# Engineering an Antibody Fv Against CowN

The target is the N(2)-fixation sustaining protein CowN from *Paramagnetospirillum magneticum*.

Target sequence: MTATTQADRYISFSGIDCDGNAKIVLERVVALVALPEYANCFWDRFLIRLAEADKVGARKADELCLACSNTYYIEELFEAAGDEMGLAALRRLEDECC

Starting Fv, with heavy chain (HC) and light chain (LC) each numbered sequentially: VH: EVQLVQSGAEVKKPGSSVKVSCKASGGSLYYFYFSWVRQAPGQGLEWMGAIFQFLDKANYAQKFQGRVTITADESTSTAYMELSSLRSEDTAVYYCARGLYWGRPPDYWGQGTLVTVSS VL: NFMLTQPHSVSESPGKTVTISCTRSSGSDIGGFIQWYQQRPGSAPTTVIYEYDKRASGVPDRFSGSIDSSSNSASLTISGLKTEDEADYYCQSADFETLTEVFGGGTKLTVL

Modelled complex:
């Protein structure tokens, strides 16, 4: 893995796609926290922080950082919702990218 | 400072289509919920539909299903609403609005676009 | 799929208090994601209350909101009425099953 950029290094590591892993987790987070039973001040601020990452060229890296920095809270959310696919995606993200 | 700037007023004939644009200057489109709300003269607010590009979702009020298409172009930070098979009762001011998600208030509204449908 | 019903008009004298109701049709409970908008002629609506009882930035504390689960309704209350409060008022909520929004029919407030 020696002659590649940071993005290329992630992609070339045994097929690991950290940007894709983060996107799957974040899509499931956003879909859940819009629902009244999971909405709160923390998740509303999370949505604002996600939207603040909207810069060309940095979008995917900022998404990855946000997901990896909040894995504890995301896990609690997925457990409360019974989101087994979300939990599996989160485990993959943690193990391979965070 | 975020502003939502909509395209100018239009006069259309019955049976035609109109496409109204809403450009988000100074702000993002991709992570936000963009909705379209219209108001006929002397009438109340009527939600037409919305797009949330991050989730790849567009949803429409039942009344407009089949006639309305809402799209967005993140490269220009512009949302669009197209209404087809226009009738005189489609004469209204059309507003775009930006927010976080369903059930939350918008943080910005466009200035409104008057669409007049007449023979 | 549901409707939000508001009175067509209400009126009251300056300095008095008015309450505008917003009743959700039968089915699911009205819930806490109720917004109230103020609209003056020729302008886009502005938020005055969100999440049933929270005031938007810059809104005077004489505006307040509440929910009554027994009647499945929300209320906007304006105390100490001023002539500048004369406007149309809309309640709004989401249909979380279809991910759509619903506005009430609107209430014209006249301050006499």

Every structure here is a computer prediction, and every outcome is calculated from the modelled interface rather than measured.

## The heavy-chain loops and the target's helices

The first candidate carries HC Y101T in CDR-H3, where the original tyrosine rests against target Ala34. It is probably inferior by the score, so the starting Fv remains the working design. Threonine keeps that contact and adds target Leu47, but the Fv shifts. HC Glu1 forms a salt bridge with target Lys55, while HC Tyr30 loses its hydrogen bond to target Lys23. Any penalty may come from this repositioning.

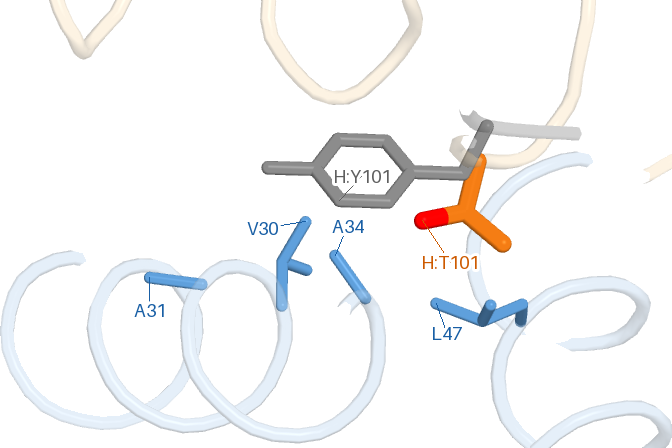
HC Y101T, with the old side chain in gray, the new one in orange, and target Val30, Ala31, Ala34 and Leu47 in blue. Only one of the repeated predictions is pictured each time, with dashes for its possible hydrogen bonds; the text follows the consensus of the predictions, so the two can differ.

The next candidate enlarges two aromatic residues through HC F32Y in CDR-H1 and HC F52W in CDR-H2. The phenylalanines touch target Ala51 and Val30, respectively. Predicted binding is about the same, and neither mutation is kept. Both contacts persist, and the tryptophan also reaches target Ala34. The mutations could each be neutral, or their effects could cancel.

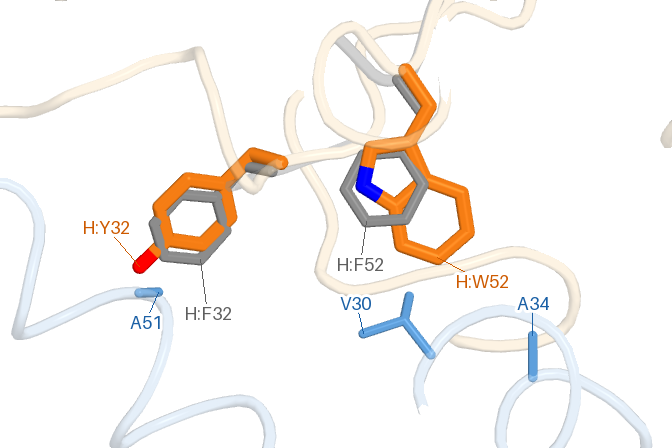
HC F52W and HC F32Y with target Val30, Ala34 and Ala51.

In CDR-H1, HC S28H replaces a serine that lies against target Asp54 and hydrogen-bonds to it. The candidate is level with the working design by the score and is set aside. Histidine still touches the aspartate and now bonds to its backbone, so one polar contact appears to substitute for another.

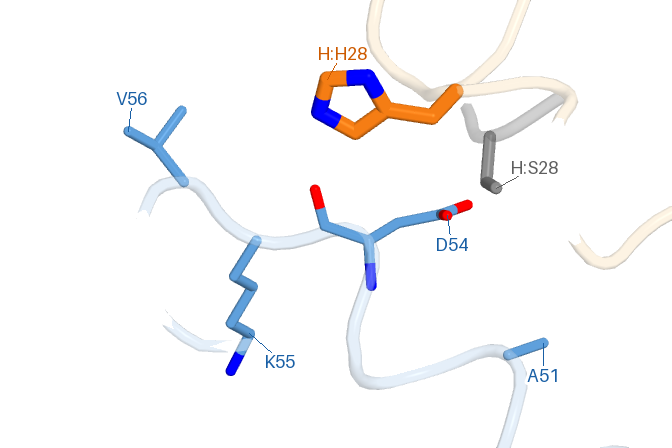
HC S28H with target Ala51, Asp54, Lys55 and Val56.

HC Y31L is then paired with HC Y101F. HC Tyr31, in CDR-H1, contacts target Leu50, Ala51, Asp54, Arg59 and Glu63, with a hydrogen bond to the last, while HC Tyr101 touches target Ala34. The pair is predicted to bind worse and is dropped. The phenylalanine spreads across target Val30, Val33, Ala34 and Leu47, but the leucine no longer reaches target Arg59 or Glu63. Losing the long ring and hydroxyl of HC Tyr31 is a plausible cost, although either mutation could be responsible.

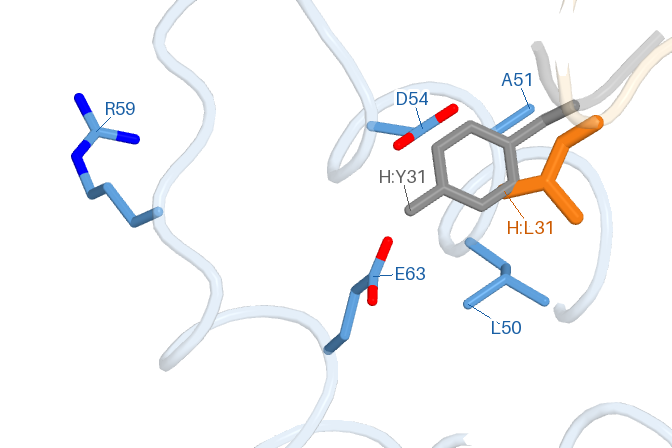
HC Y31L with target Leu50, Ala51, Asp54, Arg59 and Glu63.

## In and around CDR-H1 and CDR-L1

HC F34I in CDR-H1 and HC A58T in CDR-H2 alter residues that make no lasting contact with CowN. This candidate is predicted to bind better and becomes the working design. Neither new residue engages the target, so the contacts do not explain the gain. One or both may change how the neighboring loops are supported.

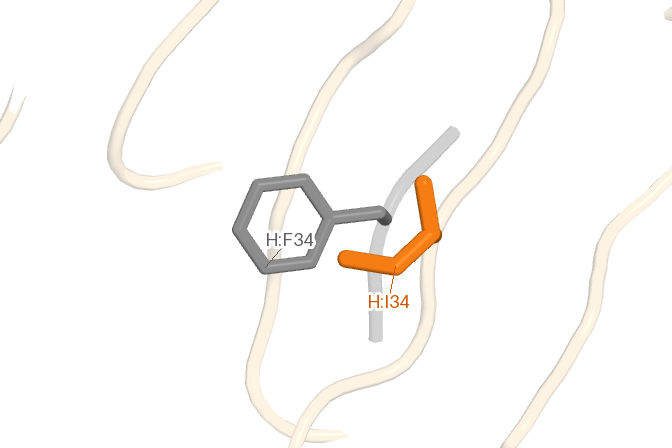
HC F34I, with no target residue near enough to be drawn.

The following candidate combines HC S28G, which removes the serine bonded to target Asp54, with LC G32R, at a CDR-L1 glycine that has no regular partner on the target. It is superior by the score, and both mutations are carried forward. HC Gly28 only grazes the aspartate, whereas LC Arg32 hydrogen-bonds to the backbone of target Pro36 and Ala39. Arginine is long and rich in hydrogen-bond donors, which suits the exposed carbonyls of a loop. These bonds may underlie the gain, but neither mutation is tested alone.

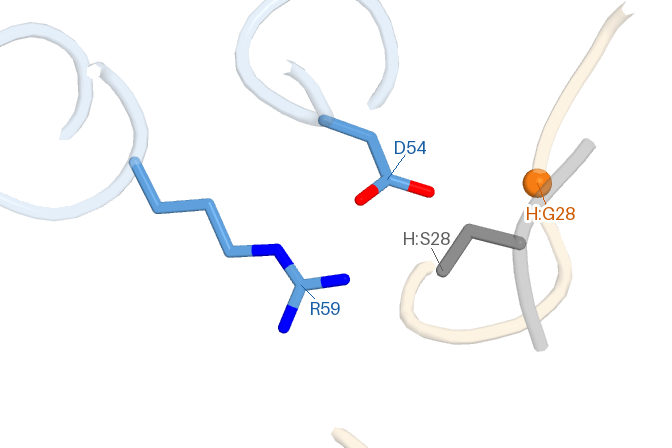
HC S28G with target Asp54 and Arg59.

HC G28R and HC R104Y replace that new glycine beside target Asp54 and a CDR-H3 arginine that forms a salt bridge with target Asp44. The result is predicted to bind far worse and is discarded. HC Arg28 meets target Ala53, and HC Tyr104 lies against target Asp44, with a hydrogen bond in place of the charge pair. HC Tyr30 and HC Tyr31 both lose target Arg59, and the latter also loses target Asp54. A disturbed CDR-H1 may be the cause, though the two mutations cannot be separated here.

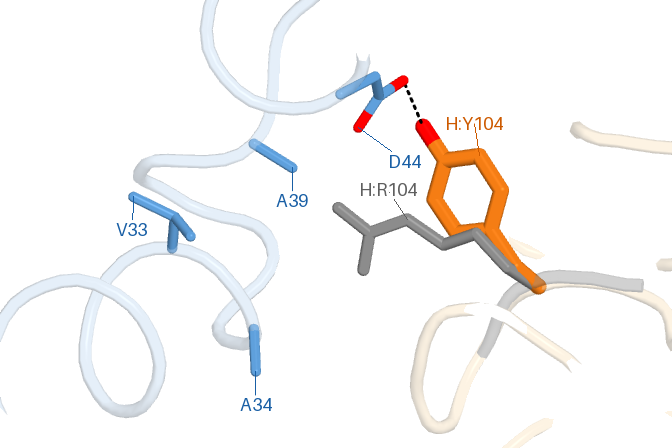
HC R104Y with target Val33, Ala34, Ala39 and Asp44.

## CDR-H2 and the light-chain edge

HC Y31M changes the tyrosine bonded to target Glu63. It comes with HC F54R in CDR-H2, where the phenylalanine nestles among target Lys23, Leu26, Glu27, Val30 and Leu50. By the score this candidate is far inferior, and the working design stands. Methionine retains only target Leu50, Ala51 and Asp54. Arginine gives up the phenylalanine's contacts for a salt bridge with target Glu63, and the framework residue HC Glu74 loses its bridge to target Arg59. The new charge pair apparently cannot make up for the surface that two rings had covered.

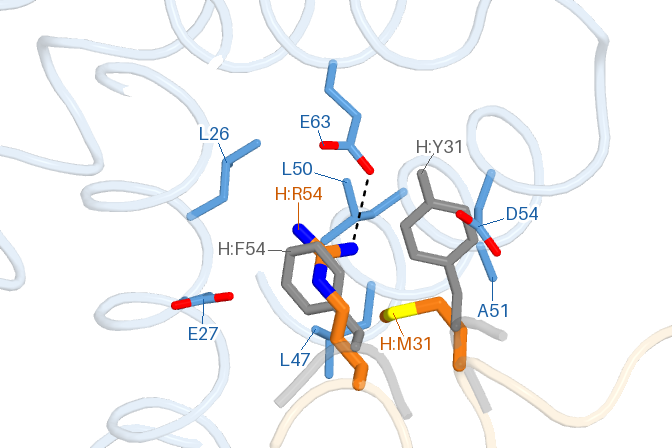
HC Y31M and HC F54R with target Leu26, Glu27, Leu50, Ala51, Asp54 and Glu63.

LC S28E puts a negative charge in CDR-L1, at a serine with no persistent target contact. Predicted binding is essentially unchanged, and the serine stays. The glutamate also finds no partner. Elsewhere, HC Gly27 gains a backbone hydrogen bond with target Lys55 while contacts to target Arg59 are lost, and these changes may offset each other.

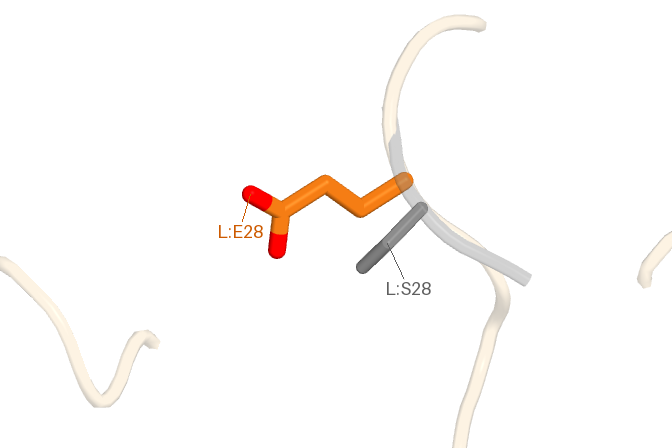
LC S28E, with no target residue close enough to appear.

HC F52W now returns alone, at the phenylalanine that touches target Val30. It is predicted to bind better and joins the working design. The larger indole ring spans target Val30 and Ala34, one helical turn apart, and probably buries more nonpolar surface. HC Leu55 also gains target Ala31, and HC Tyr101 trades target Val33 for Ala39 and Asp44. The earlier neutral result may reflect a cost of HC F32Y, but the rest of the design has also changed since then.

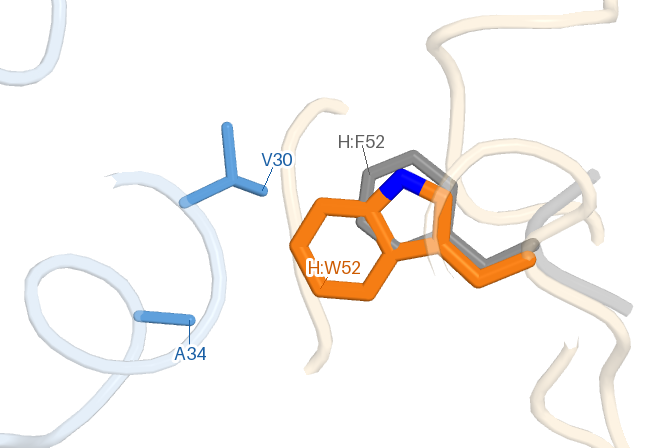
HC F52W with target Val30 and Ala34.

## CDR-H3 and the surrounding loops

HC R104N shortens the residue that pairs with target Asp44 and removes its charge. The score shows no real difference, and arginine is retained. Asparagine hardly reaches the aspartate, and LC Glu51 now sits near that like charge. The salt bridge thus seems to contribute little, as is common when water competes for charged groups. Its loss alone is therefore unlikely to explain the large penalty of HC G28R with HC R104Y.

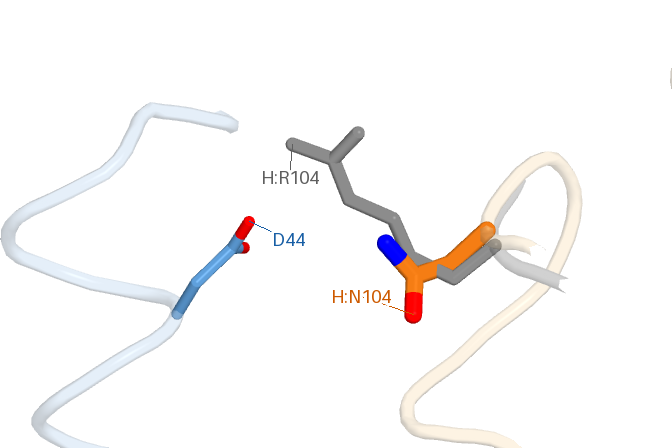
HC R104N with target Asp44.

In the same loop, HC W102P replaces a tryptophan that only brushes target Ala34. This candidate is superior by the score and becomes the working design. Proline makes no sustained target contact, so direct interactions offer no explanation. Its ring restricts the backbone and may favor the bound shape of CDR-H3.

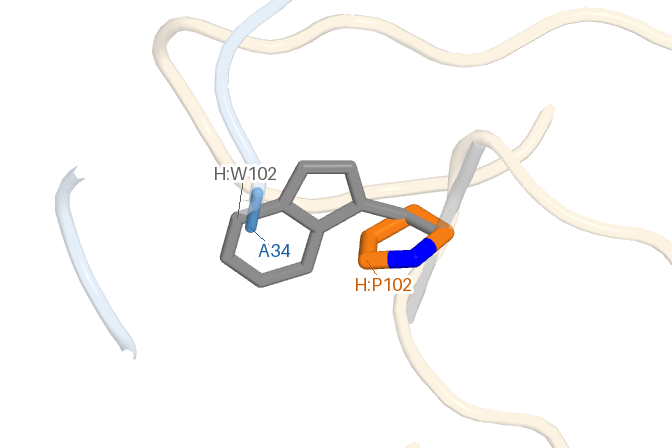
HC W102P with target Ala34.

HC Y101N alters a tyrosine that by now touches target Ala34, Ala39, Asp44 and Leu47 and hydrogen-bonds to the aspartate. The candidate is predicted to bind about equally well and is not adopted. Asparagine keeps only target Ala34, which LC Phe96 now also touches. The tyrosine's broad contacts appear to be dispensable in this setting.

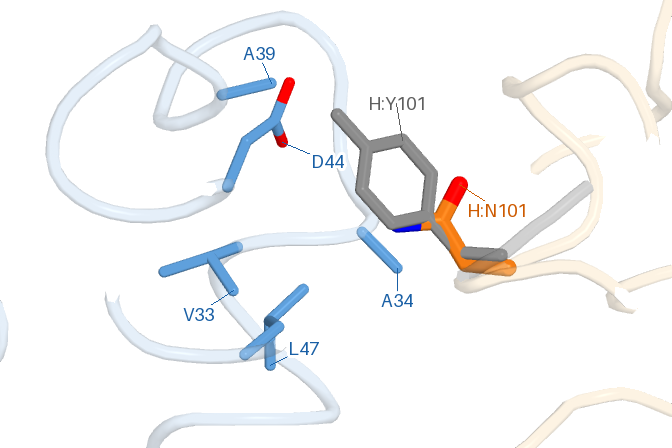
HC Y101N with target Val33, Ala34, Ala39, Asp44 and Leu47.

HC Y31K is combined with LC F96Y in CDR-L3. HC Tyr31 currently contacts target Leu50, Ala51, Ala53, Asp54, Arg59 and Glu63, and LC Phe96 leans on target Leu35 and Pro36. Together the mutations are predicted to bind worse, and both are rejected. LC Tyr96 preserves the loop contacts. HC Lys31 forms salt bridges with target Asp54 and Glu63 and bonds to the backbone of target Leu50, but loses target Ala53 and Arg59. As with leucine and methionine, the result suggests that this site prefers a ring, although the added LC hydroxyl could also carry a cost.

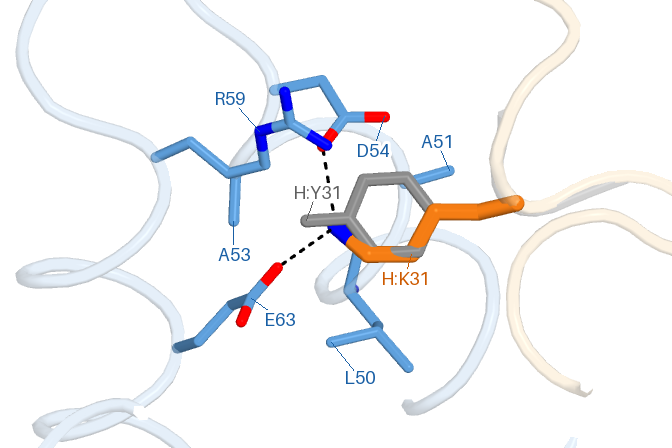
HC Y31K with target Leu50, Ala51, Ala53, Asp54, Arg59 and Glu63.

HC Y101R with HC R104N moves a positive charge along CDR-H3, replacing the tyrosine and arginine that both bond to target Asp44. The candidate roughly ties with the working design, which is left as it is. HC Arg101 takes over the salt bridge and touches target Leu47, while HC Asn104 makes only slight contact with the aspartate. That acidic residue can apparently be met from either position with little net effect.

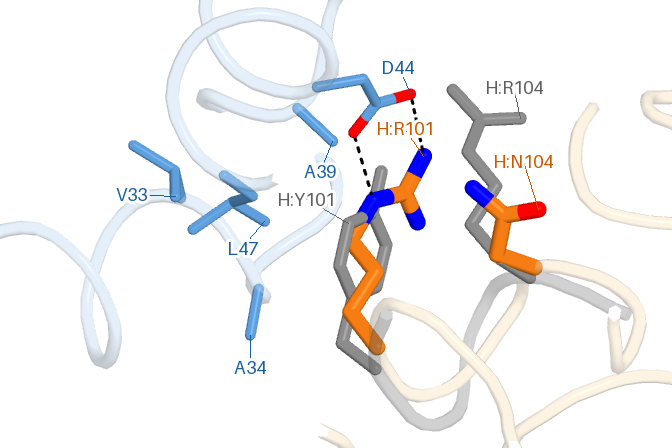
HC Y101R and HC R104N with target Val33, Ala34, Ala39, Asp44 and Leu47.

On its own, HC Y101F removes just the hydroxyl from the tyrosine bonded to target Asp44. It is inferior by the score, so tyrosine remains. The ring contacts target Val33, Ala34, Asp44 and Leu47 without the hydrogen bond. That loss is an incomplete explanation, because asparagine lacks the bond too and carries no penalty. The more hydrophobic ring may instead seat the Fv differently: HC Phe54 loses target Leu50 and, as with threonine, HC Tyr30 loses its bond to target Lys23.

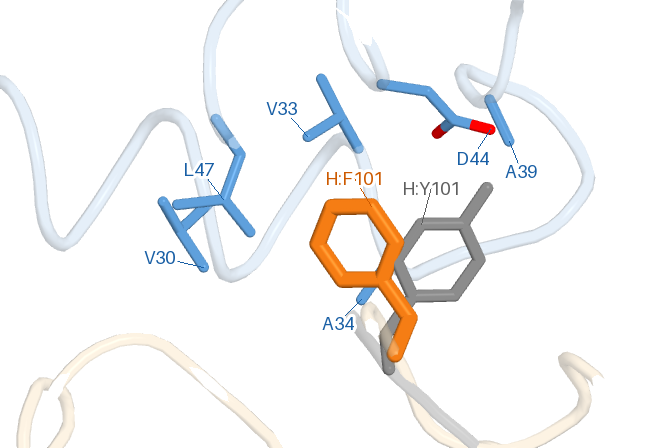
HC Y101F with target Val30, Val33, Ala34, Ala39, Asp44 and Leu47.

HC L55I changes a CDR-H2 leucine lying across target Glu27, Val30 and Ala31, while LC F96L changes the ring beside target Leu35 and Pro36. This candidate is predicted to bind slightly worse and is not kept. LC Leu96 holds both loop contacts, but HC Ile55 loses target Ala31, and the bond from HC Tyr30 to target Lys23 disappears. Isoleucine branches nearer the backbone and may fit the helix less well, though its effect is not isolated.

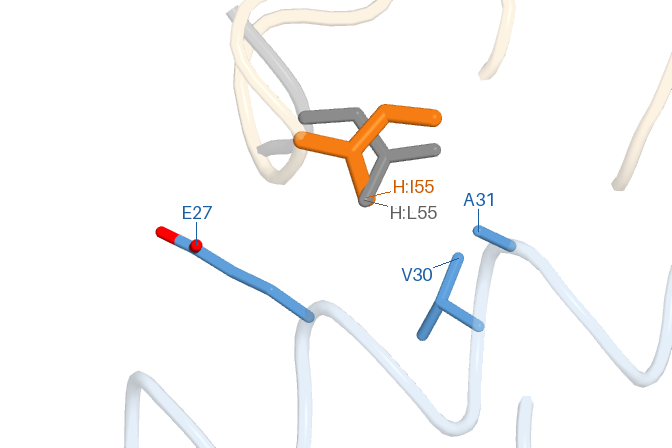
HC L55I with target Glu27, Val30 and Ala31.

## The interface as a whole

The best design carries HC S28G, F34I, F52W, A58T and W102P, together with LC G32R. It is predicted to bind far better than the starting Fv, and its interface is modelled with confidence.

Final design: VH: EVQLVQSGAEVKKPGSSVKVSCKASGGGLYYFYISWVRQAPGQGLEWMGAIWQFLDKTNYAQKFQGRVTITADESTSTAYMELSSLRSEDTAVYYCARGLYPGRPPDYWGQGTLVTVSS VL: NFMLTQPHSVSESPGKTVTISCTRSSGSDIGRFIQWYQQRPGSAPTTVIYEYDKRASGVPDRFSGSIDSSSNSASLTISGLKTEDEADYYCQSADFETLTEVFGGGTKLTVL

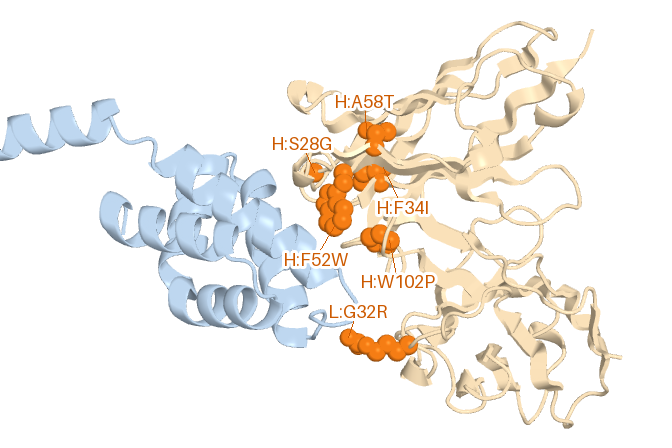
The final complex, with CowN in pale blue, the Fv in pale orange, and side chains that differ from the start as orange spheres.

The predictions favor aromatic and nonpolar side chains against CowN's helices. HC Trp52, Phe54 and Leu55 cover the patch around target Val30, with tryptophan preferred to phenylalanine at HC position 52. HC Tyr31 stretches from target Leu50 to a hydrogen bond with target Glu63, flanked by HC Tyr30 and Phe32. At the loop around target Pro36, the favored arrangement combines the rings of LC Phe33 and Phe96 with a long hydrogen-bond donor, LC Arg32.

The predictions are more permissive near target Asp44, where HC Leu100 supplies nonpolar contact. HC position 104 accepts arginine or asparagine. HC position 101 accepts tyrosine, asparagine or, alongside HC Asn104, arginine. Away from direct contact, the predictions favor HC Pro102 and the pair HC Ile34 and Thr58.

They disfavor phenylalanine, and probably threonine, at HC position 101. The remaining cautions rest on paired mutations: avoid combining HC Arg28 with HC Tyr104, and avoid giving up HC Tyr31 or HC Phe54, even for a new salt bridge.